Fitting a nanobody to the loops of a ubiquitin-like domain

A site built mostly from loops poses an awkward chemical problem. Exposed backbone groups need hydrogen-bond partners, small hydrophobic patches need covering, and charged side chains lie close to both. Our nanobody faced such a site on a ubiquitin-like domain-containing protein from a Candidatus Rokubacteria bacterium.

The target sequence was: METKHHVINIVVEVDGRNRHVRFETSPITGREIRERAGAPLTDDLTQLVHGKPSGGNIGLDDLVAIKDGDHFIALPTGTVS

The starting nanobody was: QVQLVESGGGLVQAGGSLRLSCAASGRTFDILVVGWFRQAPGKEREFVAAINWSAGNTYYADSVKGRFTISRDNAKNTVYLQMNSLKPEDTAVYYCAAVDISTSGRITGGDWDYWGQGTQVTVSS

All structures and outcomes here were computed, with no affinity measured. Residues are numbered sequentially along each chain, without an antibody scheme.

At the start, the binder's CDR3 paired with the target backbone to backbone, G105 with target A65 and I107 with target L63, while CDR1 and CDR2 gathered around target S26 and P27. Each round mutated the best binder so far, which I will call the reference.

Round one combined Y59K in CDR2 with G105D and I107A in CDR3, and seemed to hurt predicted binding badly. Binder Y59 had rested on target L63, and I107 on target P27 and L63. The variant could not be placed reliably, so lost hydrophobic packing and crowding at 105 were only possible causes.

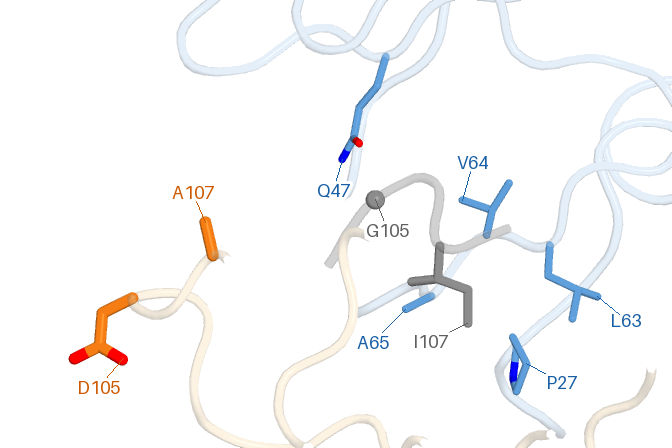
I107A and G105D are laid onto the earlier pose, with old side chains gray, new ones orange, and target residues, including P27, L63 and A65, blue. Only one of the repeated predictions is pictured each time, with dashes for its possible hydrogen bonds; the description keeps to bonds found in a majority of the models.

In round two, Y59G and G105N left the nanobody a much weaker binder in the prediction. Again no dependable pose emerged. Keeping binder I107 was therefore not enough when the tyrosine ring was removed and the glycine gained a side chain.

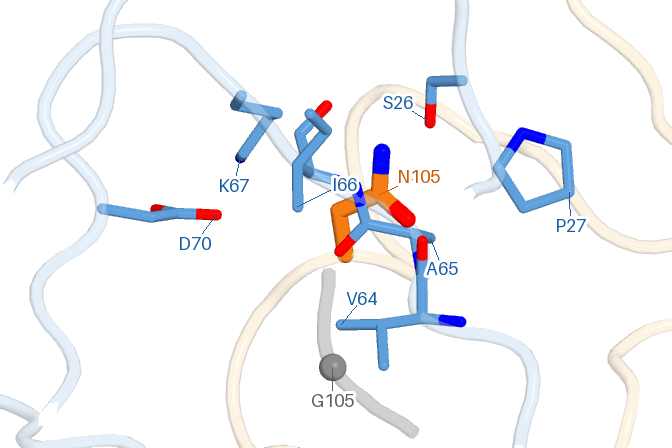
G105N is laid onto the earlier pose near target V64, A65 and I66.

After S54T, G105T and R106K in round three, the binder showed a large loss in predicted affinity. Its S54, in CDR2, had made no lasting contact, whereas R106 had formed a salt bridge with target D62. With the new pose uncertain, the effects could not be separated.

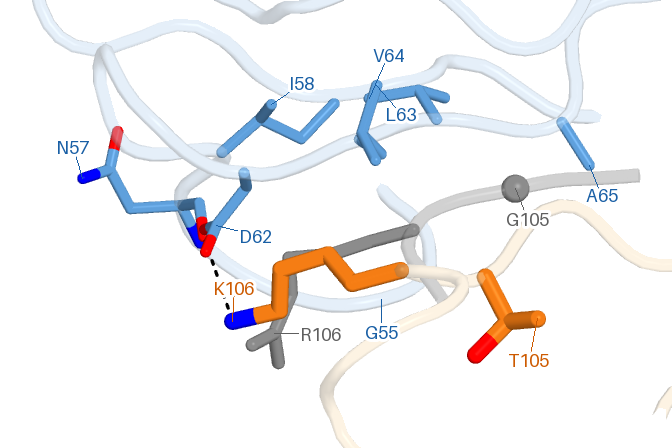
R106K and G105T are shown with target I58, D62 and A65.

Following S104N in round four, the target was predicted to be bound better than by the reference. Like serine, the CDR3 asparagine lay against target K67 and hydrogen-bonded to target D70, but it also bonded to the backbone of target A65. The longer amide plausibly bridged partners that a hydroxyl could not span. Binder Y59 also gained packing on target T29, and binder I107 on target A65. This became the reference.

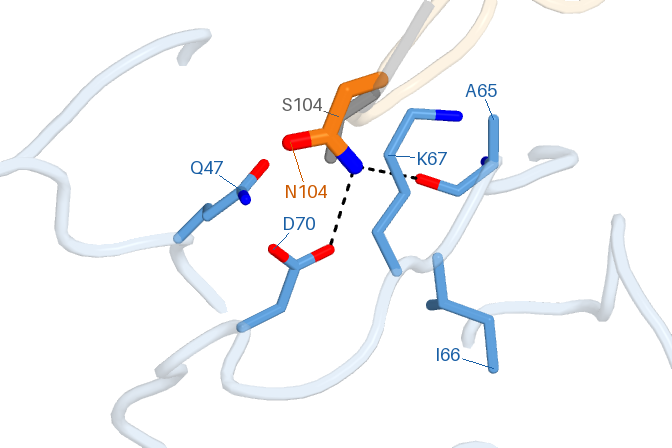
S104N is shown with target A65, K67 and D70.

Predicted affinity after G105F, in round five, was sharply reduced. The glycine had paired with the backbone of target A65, and replacing it alone left no credible pose. Such a close approach probably allowed no room for a ring.

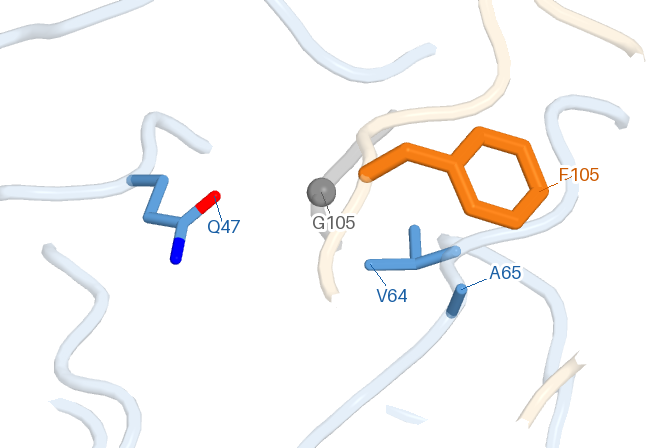
G105F is shown with target Q47, V64 and A65.

In round six, Y59I and N104H greatly reduced modelled binding. Isoleucine lacked the hydroxyl that binder Y59 had offered to the backbone of target P27, and histidine replaced the amide spanning target A65 and D70. Either could have mattered, but the pose was too uncertain to tell.

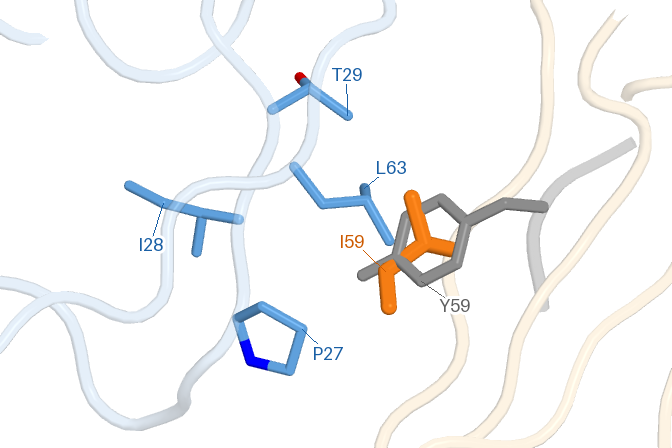
Y59I is shown with target P27, T29 and L63.

Round seven brought I101T, R106K and D113G, all in CDR3, and seemed to help predicted binding. Binder I101 had only grazed target K67, whereas T101 hydrogen-bonded to it through its own backbone. Lysine at 106 gave up arginine's bond to the backbone of target G55, but kept the bond to target N57's backbone, the packing on target I58 and the salt bridge with target D62. Binder position 113 made no steady contact either way. Elsewhere, binder N52 and N104 gained hydrogen bonds to target T25 and Q47, respectively, and binder L32 met target A65. No mutation could be credited alone, and all three entered the reference.

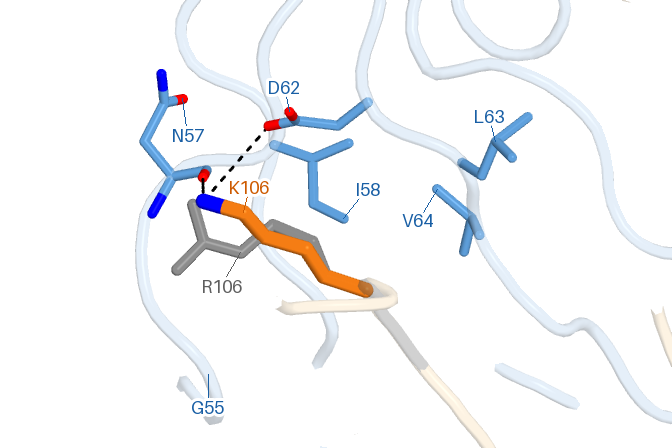
R106K is shown with target G55, N57, I58 and D62.

In round eight, Y59F, G105S and K106R left a far weaker predicted binder. It had no trustworthy pose. Arginine had been accommodated at 106 before, so suspicion fell on the missing hydroxyl at 59 or the added side chain at 105.

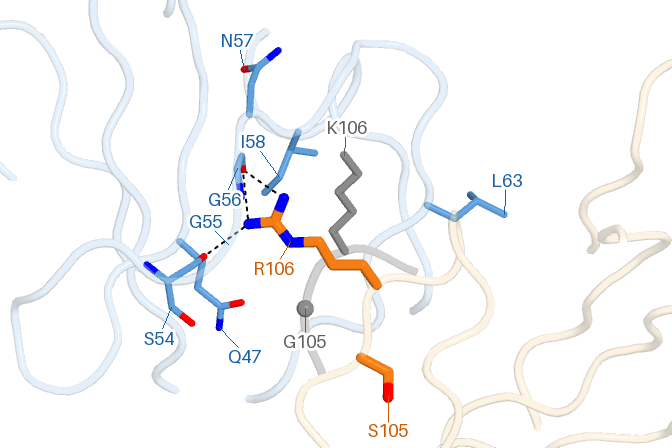
K106R and G105S are shown with target Q47, G55, N57 and I58.

After D100S in round nine, computed affinity was about level with the reference, which stayed in place. Neither side chain at this CDR3 position held on to the target, so the charge appeared dispensable. Binder A55 gained packing on target T25 without evident benefit.

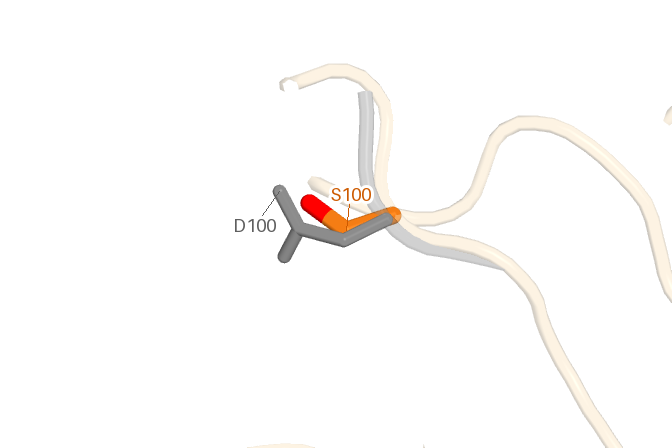
D100S is shown, with no target residue close enough to draw.

Following T103L, G105D and I107M in round ten, the target was expected to be bound far worse. Binder T103 had only brushed target A65 and K67, while I107 had covered target P27, L63 and A65. No reliable pose remained, which fitted the earlier trouble at 105 without clearing the other mutations.

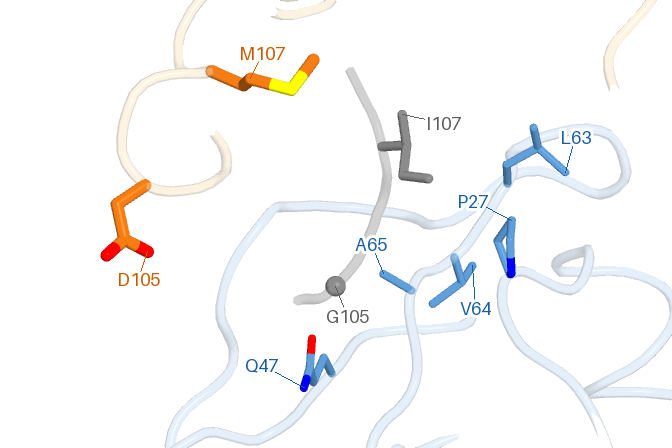
I107M and G105D are laid onto the earlier pose near target P27, L63 and A65.

Predicted affinity after N52R, Y59N and T103V, in round eleven, was reduced. In CDR2, arginine at 52 traded hydrogen bonds with target T25 and S26 for one to the backbone of target P27 and a salt bridge with target E32. But binder N59 scarcely reached target T29 and L63, where tyrosine had packed, and V103 stayed peripheral. The new charge pair may not have repaid the loss of the ring.

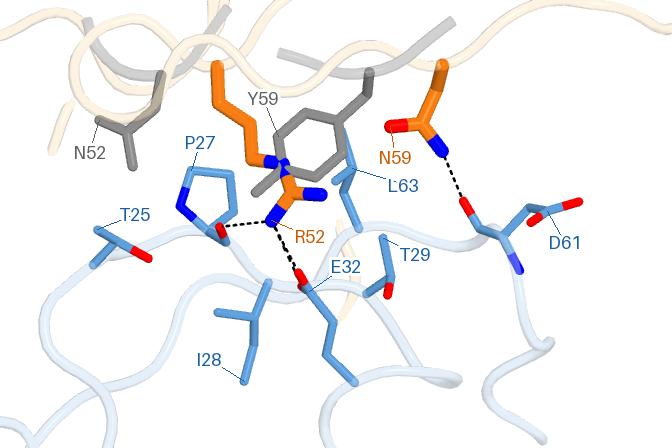
N52R and Y59N are shown with target P27, T29, E32 and L63.

In round twelve, D111S alone greatly reduced modelled binding. Neither residue made steady contact with the target, so direct contacts did not explain it. Binder T108 gained contacts with target D62 and L63, while binder L32 lost target A65 and binder N52 lost target T25 and P27. Perhaps the aspartate had helped to shape CDR3.

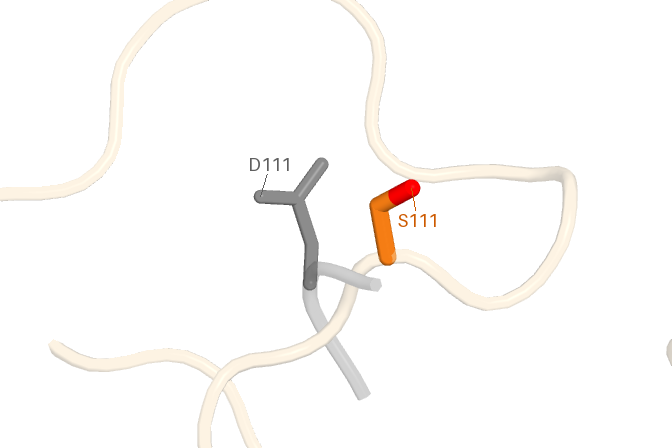
D111S is shown, with no target residue within drawing range.

Round thirteen paired N52S with G109M and seemed to help predicted binding. Serine at 52 gave up the hydrogen bonds to target T25 and S26 and only skimmed the surface, while CDR3 position 109 had no steady contact before or after. Binder A55 settled against target T25, but it had done so in round nine without benefit. The contacts left the gain unexplained, and both mutations joined the reference.

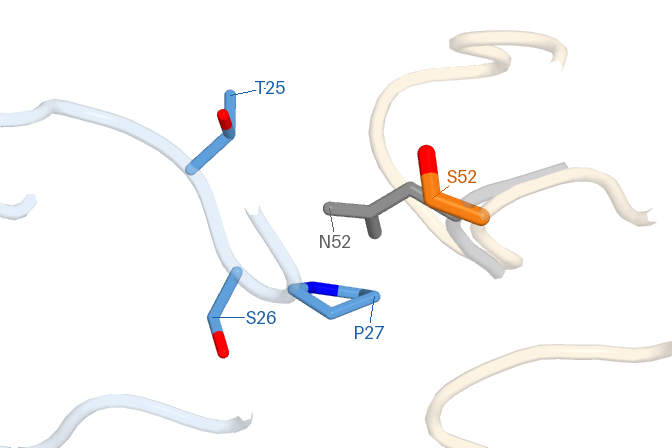
N52S is shown with target T25, S26 and P27.

In round fourteen, S102Q, T103N and N104Q left the nanobody a weaker binder by prediction. Its positions 102 and 103 had been marginal and touched even less afterwards. Glutamine at 104 hydrogen-bonded to target K67 but lost the bonds to target A65 and D70, suggesting that an extra methylene carried the amide past those partners.

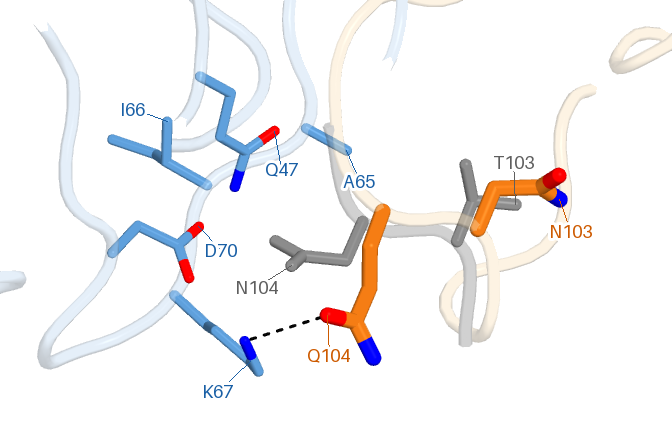
N104Q and T103N are shown with target A65, K67 and D70.

After G105Y in round fifteen, the binder showed a large loss in expected affinity. Where glycine had paired with target A65, tyrosine gave no convincing pose. It echoed phenylalanine, presumably for the same lack of space.

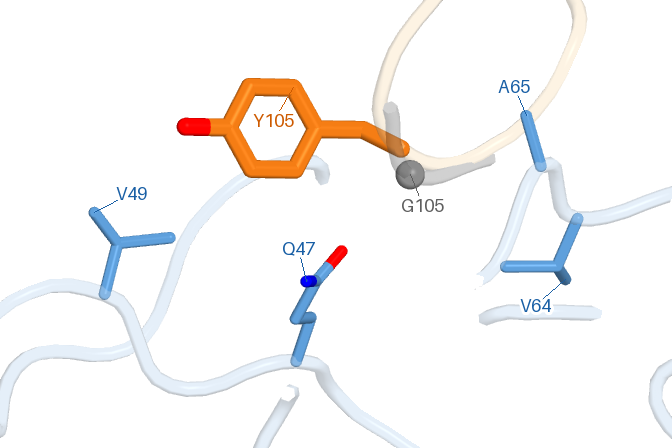
G105Y is shown with target Q47, V49, V64 and A65.

Following I107L in round sixteen, the target was predicted to be bound about as well as before. Leucine kept the backbone pairing and packing with target L63 but lost the packing on target P27 and A65, suggesting that L63 was the more important partner. The reference kept isoleucine.

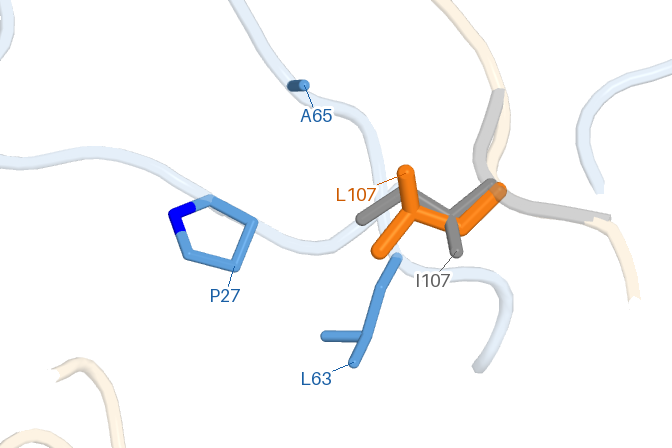
I107L is shown with target P27, L63 and A65.

Computed affinity after G105R, in round seventeen, was greatly reduced. This time the backbone bond to target A65 survived, and binder T103 even gained packing there. The contacts did not account for the loss, though a side chain might have strained a conformation that glycine adopted easily.

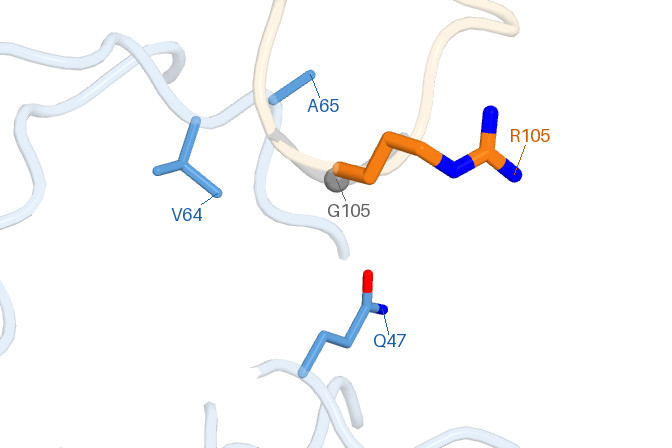
G105R is shown with target Q47, V64 and A65.

In round eighteen, L32Y and G105S strongly reduced predicted binding. In CDR1, leucine had lain against target S26 and P27, whereas tyrosine hydrogen-bonded to S26 and packed against target P27 and A65. Serine kept the backbone pairing and added a bond to target Q47. However, binder N104 lost its bond to target A65 and its packing on target K67, and binder A55 left target T25. Even a small side chain at 105 may have disturbed its neighbour, although L32Y could have contributed.

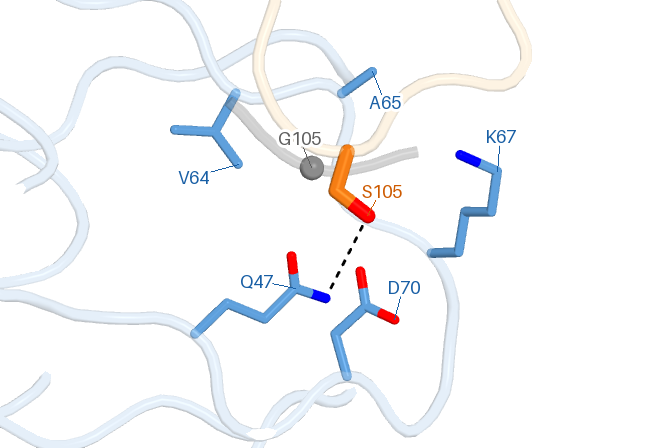
G105S is shown with target Q47, A65, K67 and D70.

The best design overall came from round thirteen. It carried N52S, I101T, S104N, R106K, G109M and D113G, had a confidently modelled interface, and was predicted to bind far better than the start.

Its sequence was: QVQLVESGGGLVQAGGSLRLSCAASGRTFDILVVGWFRQAPGKEREFVAAISWSAGNTYYADSVKGRFTISRDNAKNTVYLQMNSLKPEDTAVYYCAAVDTSTNGKITMGDWGYWGQGTQVTVSS

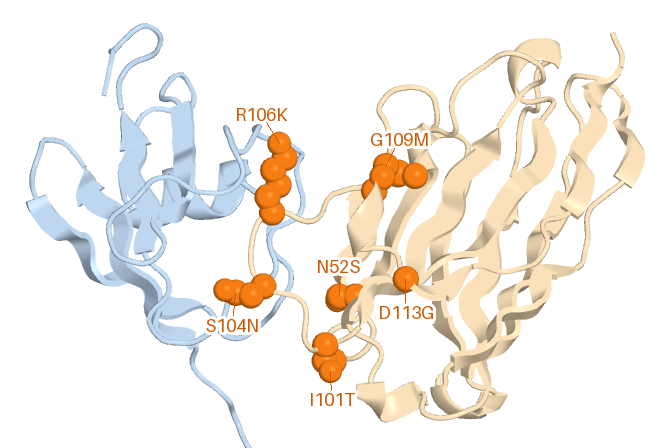
The final complex is shown with the target pale blue, the binder pale orange, and side chains that differ from the start as orange spheres.

So what did this target want? The predictions favored a CDR3 paired with the backbone of target L63 and A65, with glycine at binder position 105 and isoleucine or leucine at 107. Beside these, they favored asparagine at 104 to bridge target A65 and D70, and a long, positive side chain at 106 against target I58 and D62. The best design also kept binder Y59 over target T29 and L63, and hydrophobic binder L32 and V33 on target P27.

The predictions argued against replacing binder G105, since every variant that did so fared far worse, and against losing binder D111, despite its lack of steady contact. Replacing binder Y59 or enlarging N104 also looked unfavorable, although both were tried only alongside other mutations.